# Mutating a nanobody against a gamma-glutamylcyclotransferase family protein

The target is a gamma-glutamylcyclotransferase family protein from an unclassified Spirochaetota bacterium, and the sequence may cover just one domain of it.

Target sequence: MLLFVYGSLMKHAPNHYVIAQQAKFVAQGTIRAVLYDLGIGFPGAIEDKNAEGVYGEVYELPDSELEGLDQFEGCDPVDKANSLYYRKITEVTTFKKETLKAWVYFLVPSRLKTFTSEKITGGRWQ

Starting nanobody: QVQLVESGGGLVQAGGSLRLACIASGRDDSVRGMAWFRQAPGKEREFVAAIMIKTGRLYYGESVKGRFTISRDNAKNTVYLQMNRLKPEDTAVYFCAAHILYIDDKDGLVREEFWGQGTQVTVSS

Computed backbone of the complex, before any changes:
């Protein structure tokens, strides 16, 4: 499966080790979303088809890694009400102008109000 | 809040061994993973090792594979880093980090990450 990461799992981010042993880098690109700093050391992206985009990295991983990622991100794929993030197959536009479909962990929109959050202009996490 | 306290750092000769400990207190039953990172002067922070508490899955940085071992004492909510065959390049401040998941009555499932203050390891030639 392909995974798009835009926060703490990125190559130079603190939690990249969660995917590093199994991940094969595919591309850099963007998704259509608005990026927020949640004020707690990691970001959340909210889907928005009209947004300028969120920068991230696409990795290939074994399908078996998806359950562990769900637990790490606080995602219950059958119970959004008890989730911090939900995942969705999303179109990624690469820097070479190619289109990929990858899993993306989006912040559950109702969770945004529970943080002292700020929009990140330019859509790039540190 | 979770508080992390590192211990076991010190001065050791090349080829020697040290054992670091990280004790999590506070909301320690919510800890889902613990990791070690290190930072040498003038260098970026480097991943060393991690353990996922639920699965027992272990992770190692390439520079420490085969020399370092991460383990956990289930009874004490303590994670250890056994460092063998130490090299001068292993000299750094070693930081413990914890990945926390818990249910908040107001917010549902919450994810947080905490860092310790670090412990100095110095390997002399």
């Amino acid at each position: 499966m392909l995974l798009f990461v835009y926060g703490s799992l990125m190559k130079h981010a603190p939690n990249h080790y969660v995917i590093a042993q199994q991940a094969k880098f595919v591309a850099q690109g963007t998704i259509r979303a608005v990026l927020y700093d949640l004020g707690i050391g990691f970001p959340g992206a909210i889907e928005d088809k009209n947004a300028e985009g969120v920068y991230g990295e696409v990795y290939e991983l074994p399908d078996s890694e998806l359950e562990g990622l769900d637990q790490f991100e606080g995602c219950d794929p059958v119970d959004k009400a008890n989730s911090l993030y939900y995942r969705k197959i999303t179109e990624v536009t690469t820097f070479k102008k190619e289109t990929l479909k990858a899993w993306v962990y989006f912040l559950v929109p109702s969770r945004l109000k529970t943080f002292t959050s700020e929009k990140i202009t330019g859509g790039r996490w540190q | 809040q979770v508080q992390l306290v590192e211990s076991g750092g010190g001065l050791v000769q090349a080829g020697g061994s040290l054992r670091l400990a990280c004790i999590a207190s506070g909301r320690d039953d919510s800890v889902r993973g613990m990791a070690w990172f290190r930072q040498a002067p003038g260098k970026e922070r480097e991943f060393v090792a991690a353990i996922m508490i639920k699965t027992g899955r272990l992770y190692y940085g390439e520079s420490v594979k085969g020399r370092f071992t991460i383990s956990r004492d289930n009874a004490k909510n303590t994670v250890y880093l056994q460092m063998n065959r130490l090299k001068p390049e292993d000299t750094a401040v070693y930081f413990c980090a914890a990945h926390i998941l818990y249910i908040d009555d107001k917010d549902g499932l919450v994810r947080e990450e905490f860092w310790g203050q670090g412990t100095q390891v110095t390997v002399s030639s």

The site combines helical target residues, including Y17, V18, E65, Q71, F72, E73, N82 and R111, with loop residues such as P14, N15, F42, D76, D79 and L84. Numbering runs sequentially along each chain, without an antibody scheme.

All structures and binding changes here are computational predictions, not observations. Each candidate is built on and compared with the best design so far, called the working design.

## A to F at position 50 and G to V at position 108

These mutations enlarge small residues in CDR2 and CDR3. The starting nanobody cannot be placed reliably on the target, so neither has known contacts.

The candidate ranks better and becomes the working design. F50 lies against target Y17, V18 and F72, while V108 grazes target T114. Added hydrophobic surface may help the binder settle, though the mutations cannot be credited separately.

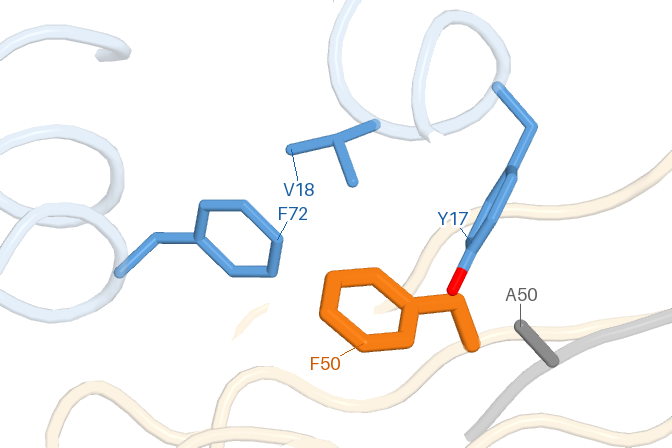
A to F at position 50 with target Y17, V18 and F72, showing the old side chain in gray, the new in orange and the target in blue. Each close-up shows one of several predicted models, with close polar atoms joined by dashes; the text goes by what most predictions agree on, which may be fewer bonds.

## R to N at position 32 and I to R at position 103

R32 in CDR1 only brushes target Q71, and I103 in CDR3 is just as loosely in touch with target R111.

Predicted affinity increases, and both mutations are kept. N32 hydrogen-bonds to the backbone of target Q71, and R103 forms salt bridges with target D76 and D79. Binder L101 gains contact with target Q71 and G74, while some CDR2 packing is lost and binder D107 comes near the like-charged target D79. Matching arginine to an acidic loop is a plausible contributor.

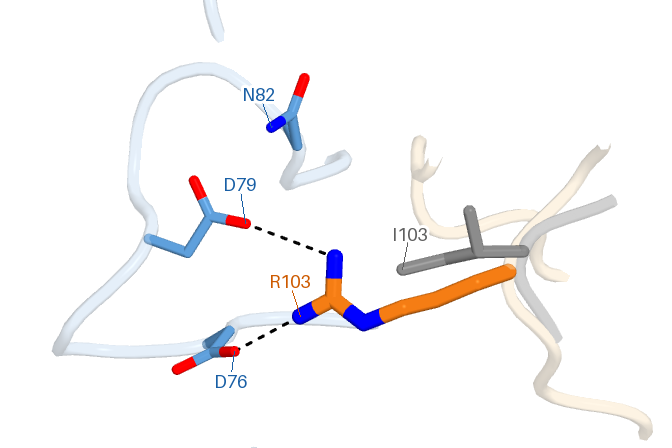
I to R at position 103 with target D76, D79 and N82, the old binder overlaid on the new pose.

## R to M at position 111

Binder R111, in CDR3, rests against target F42, F72, E73 and L84. It also makes a salt bridge with E73 and a hydrogen bond to the F72 backbone.

This candidate ranks far worse and is dropped. It has no reliable pose, suggesting that the current arrangement depends on how position 111 fits this patch.

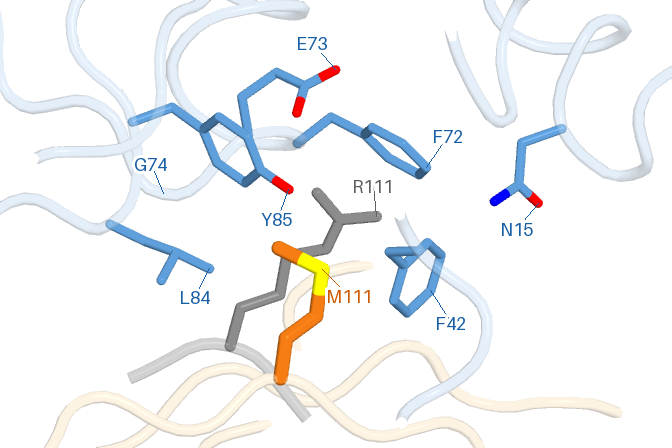
R to M at position 111 with target N15, F42, F72, E73, G74, L84 and Y85.

## R to S at position 111

The same binder arginine, lodged by target F42, E73 and L84, gives way to a small polar residue.

Predicted affinity decreases sharply, so arginine stays. Again the binder cannot be placed with confidence. Serine is probably too short to fill the space.

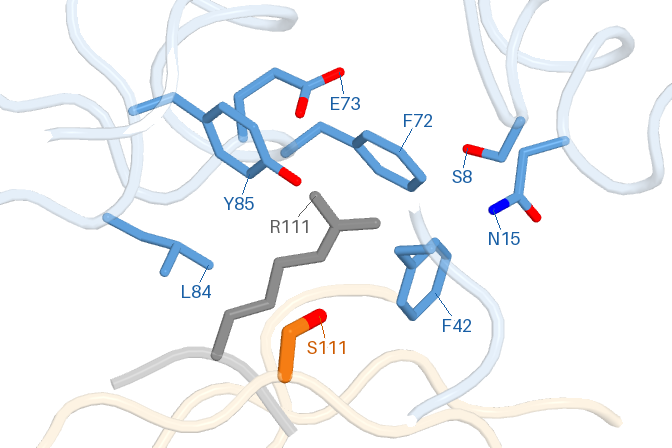
R to S at position 111 with target S8, N15, F42, F72, E73, L84 and Y85.

## T to L at position 55

T55 in CDR2 has no consistent contact with the target.

Leucine outperforms it in silico and joins the working design. L55 leans on target E67 and Q71, and binder R57 gains a hydrogen bond to the backbone of target S64. The longer side chain probably reaches the nonpolar stems of these polar residues.

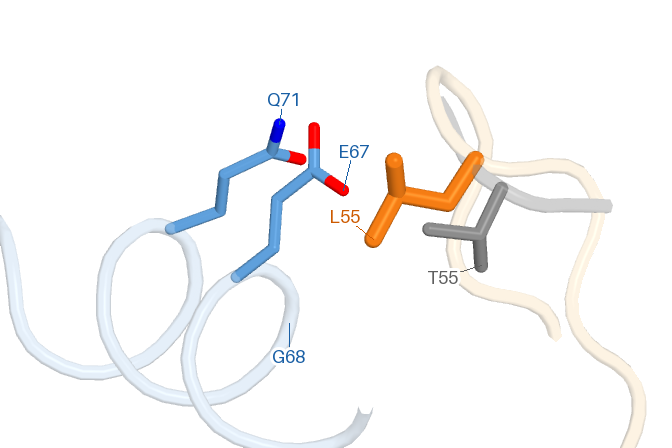
T to L at position 55 with target E67, G68 and Q71.

## V to L at position 108

By now, V108 in CDR3 sits against target N82 and R111.

The mutation is expected to help and is carried forward. L108 has the same partners, so its extra carbon may simply cover them more fully.

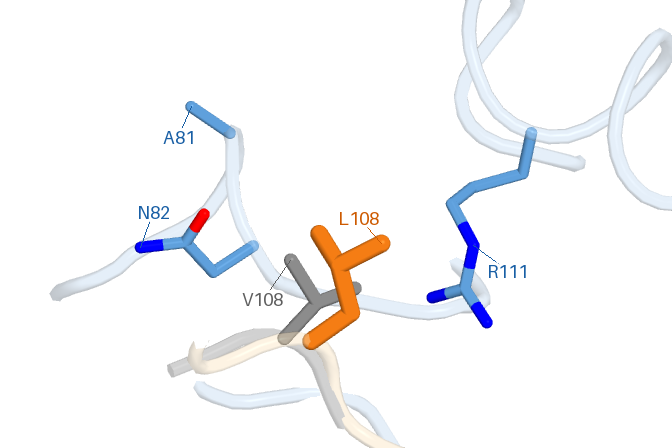
V to L at position 108 with target A81, N82 and R111.

## R to K at position 57

R57 in CDR2 forms a salt bridge with target E65 and a hydrogen bond to the backbone of target S64.

The candidate ranks about the same, and R57 remains. Lysine reproduces both interactions, so either positive side chain appears to serve.

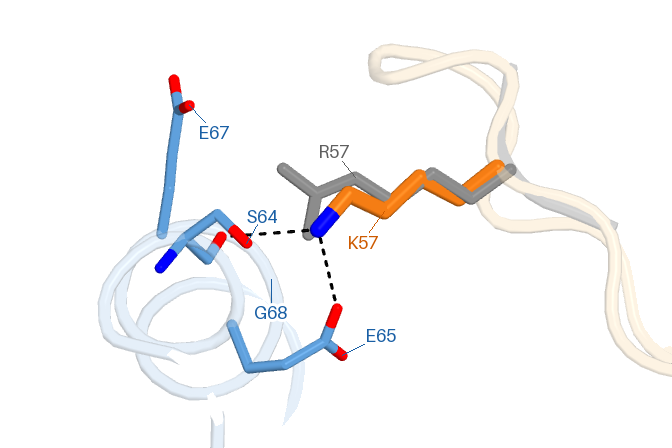
R to K at position 57 with target S64, E65, E67 and G68.

## D to S at position 107

D107 in CDR3 lies close to target D79, another negative charge.

Predicted affinity is essentially unchanged, and the mutation is not kept. S107 removes the like-charge pairing and skims target N82. The repulsion may have cost little.

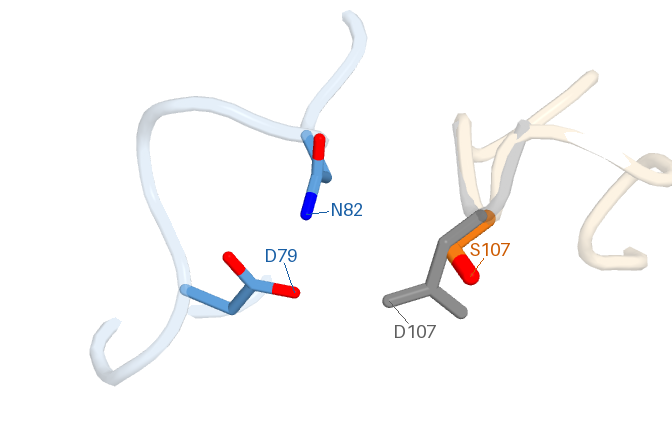
D to S at position 107 with target D79 and N82.

## Y to L at position 59

Y59 in CDR2 contacts target Q21 and hydrogen-bonds to target E65.

The two designs perform alike in silico, so tyrosine stays. L59 meets target V18 and binder M52 gains target F72, while binder R57 loses its bond to the target backbone. New packing may offset the missing hydrogen bonds.

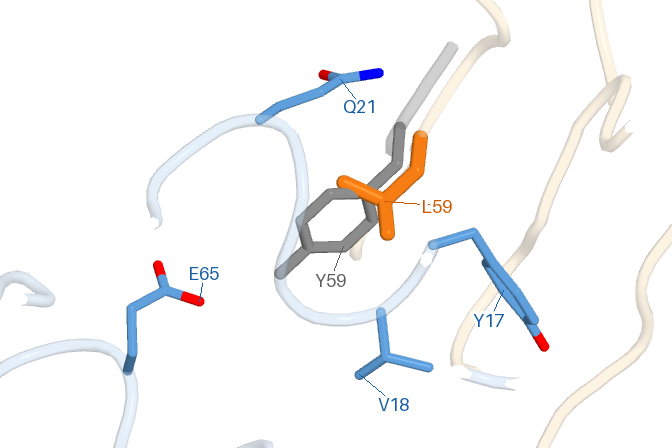
Y to L at position 59 with target Y17, V18, Q21 and E65.

## F to T at position 50 and E to T at position 113

F50 in CDR2 lies against target Y17, and E113 in CDR3 hydrogen-bonds to target N15.

Together these mutations are expected to hurt, and neither is kept. T50 still touches Y17, but T113 has no lasting partner, and binder M52 leaves target G68. The lost N15 bond is a possible cause, although neither mutation is tested alone.

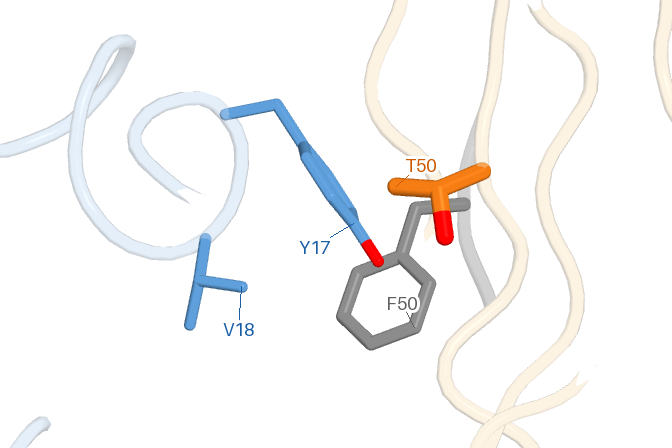
F to T at position 50 with target Y17 and V18.

## L to D at position 108

L108 in CDR3 covers target N82 and R111, and the mutation puts a negative charge in its place.

The candidate underperforms badly in silico and is discarded. D108 contacts target T114 rather than pairing with target R111. Binder R103 loses its salt bridge to target D76 and approaches the positive target R111, while binder L101 leaves target Q71 and G74. A short, charged residue seems unable to hold CDR3 in place.

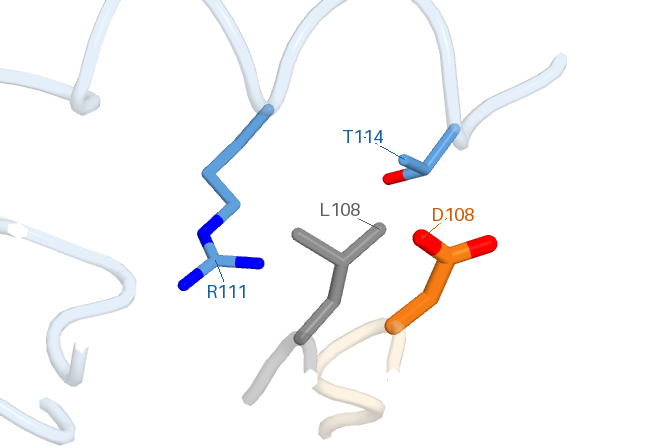
L to D at position 108 with target R111 and T114, the old binder overlaid on the new pose.

## L to F at position 58 and L to N at position 108

L58 in CDR2 makes glancing contact with target Q21, while L108 rests on target N82 and R111.

This pair ranks worse and is set aside. F58 finds no stable partner, N108 shifts to target T114, and binder R103 loses its salt bridges to target D76 and D79. The resemblance to the aspartate candidate points toward position 108, though F58 may contribute.

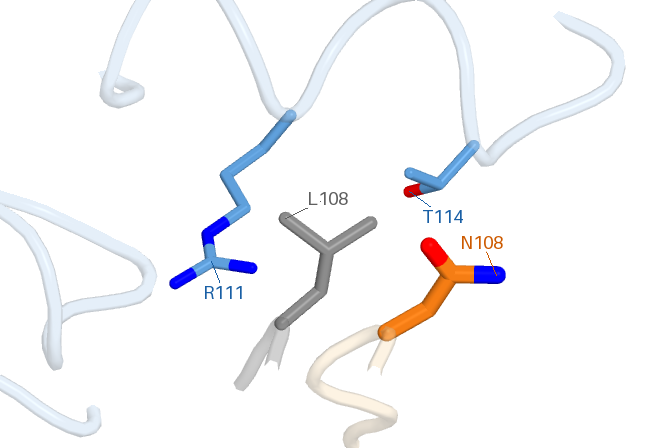
L to N at position 108 with target R111 and T114, the old binder overlaid on the new pose.

## L to P at position 55

L55 in CDR2 leans on target E67 and Q71.

Proline is expected to make little difference, and leucine stays. P55 only lightly touches target E67 and G68. The contacts do not explain the tie, though a stiffer loop might compensate for lighter packing.

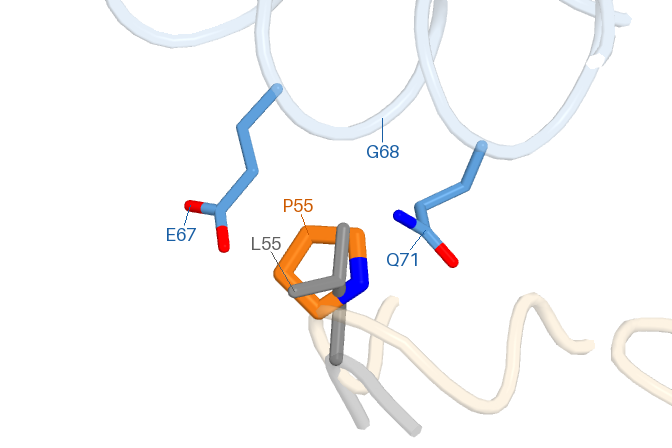
L to P at position 55 with target E67, G68 and Q71.

## F to A at position 50

F50 in CDR2 contacts target Y17, and this mutation restores the starting residue.

Predicted affinity increases, making this the working design. A50 still reaches Y17. Binder F37 gains target P14, M52 moves from target G68 to F72, and L55 moves from target E67 to G68, while N32 loses its hydrogen bond. In this pose, a small residue may let its neighbours settle closer, so a mutation adopted early as half of a pair is worth retesting.

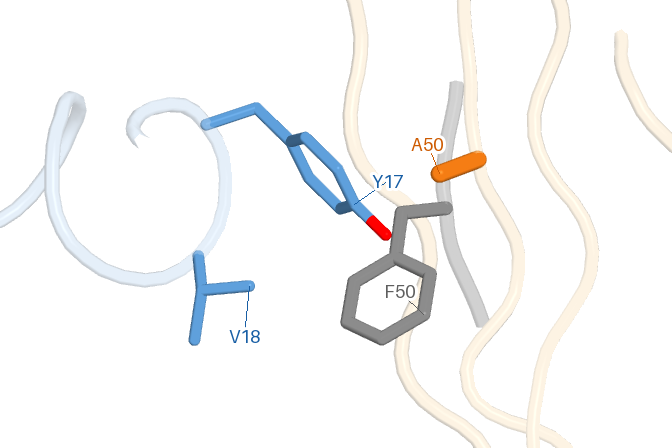
F to A at position 50 with target Y17 and V18.

## D to L at position 107 and L to R at position 108

In CDR3, D107 sits near target D79, and L108 lies on target N82 and R111.

The candidate ranks level with the working design and is not adopted. L107 brushes target N82, binder L109 gains target C75, and R108 lies against target R111 despite their like charges. Arginine's long stem may stand in for leucine, or the two mutations may offset each other.

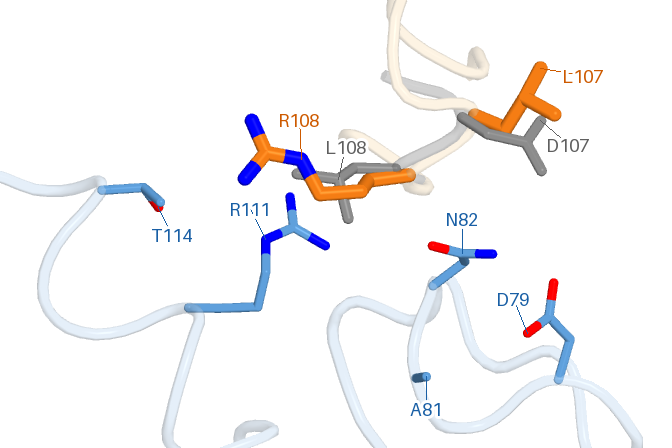
D to L at position 107 and L to R at position 108 with target D79, A81, N82, R111 and T114.

## R to I at position 111

Binder R111 now hydrogen-bonds to target S8, contacts target F42, E73 and L84, and retains its salt bridge with E73.

Predicted affinity hardly moves, and arginine is retained. I111 fits against target F42, E73, G74 and L84, so the salt bridge is dispensable here. Isoleucine's branched shape may suit the patch better than methionine or serine did, but the intervening mutations could also have made the position more tolerant.

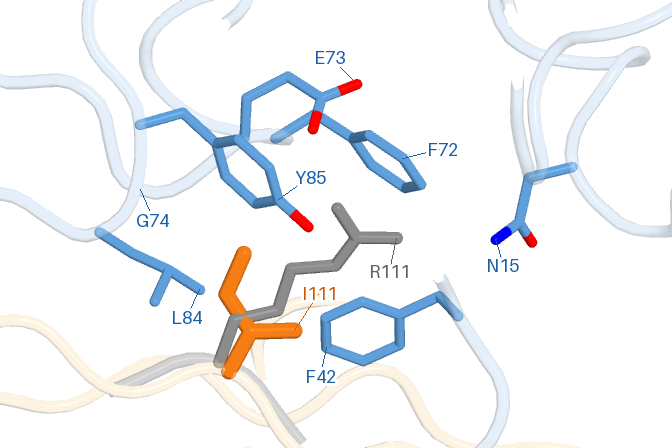
R to I at position 111 with target N15, F42, F72, E73, G74, L84 and Y85.

## The final design

The best design is the one obtained by restoring A50. It carries R to N at position 32, T to L at position 55, I to R at position 103 and G to L at position 108. It ranks far better than the start and has a confidently predicted interface.

Final sequence: QVQLVESGGGLVQAGGSLRLACIASGRDDSVNGMAWFRQAPGKEREFVAAIMIKLGRLYYGESVKGRFTISRDNAKNTVYLQMNRLKPEDTAVYFCAAHILYRDDKDLLVREEFWGQGTQVTVSS

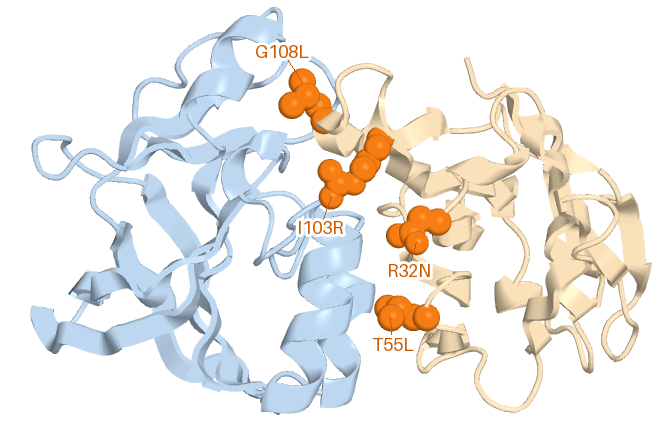
The final complex, with the target in pale blue, the binder in pale orange and side chains that differ from the start as orange spheres.

## What this target wants from a binder

The predictions favor a CDR3 that combines packing with matched charges. Binder R103 pairs with target D76 and D79, and E113 hydrogen-bonds to target N15. Leucine suits position 108, over target N82 and R111, while neighbouring L109 adds packing and backbone hydrogen bonds. Binder position 111 needs to fit against target F42, E73 and L84, as arginine does and, in the final background, isoleucine too.

Elsewhere, the predictions favor hydrophobic cover. Binder F37, F47, Y59 and W115 lie across target P14, Y17 and V18, with a small alanine at position 50, while M52 and H99 meet target F72. Position 55 prefers leucine to threonine and tolerates proline, and either arginine or lysine at position 57 can pair with target E65.

The clearest things to avoid are aspartate at binder position 108 and, at least in the early background, methionine or serine at position 111. Asparagine at 108 and threonine at 113 are also suspect, though each appears only alongside another mutation. Removing the like charge at position 107 brings no predicted gain.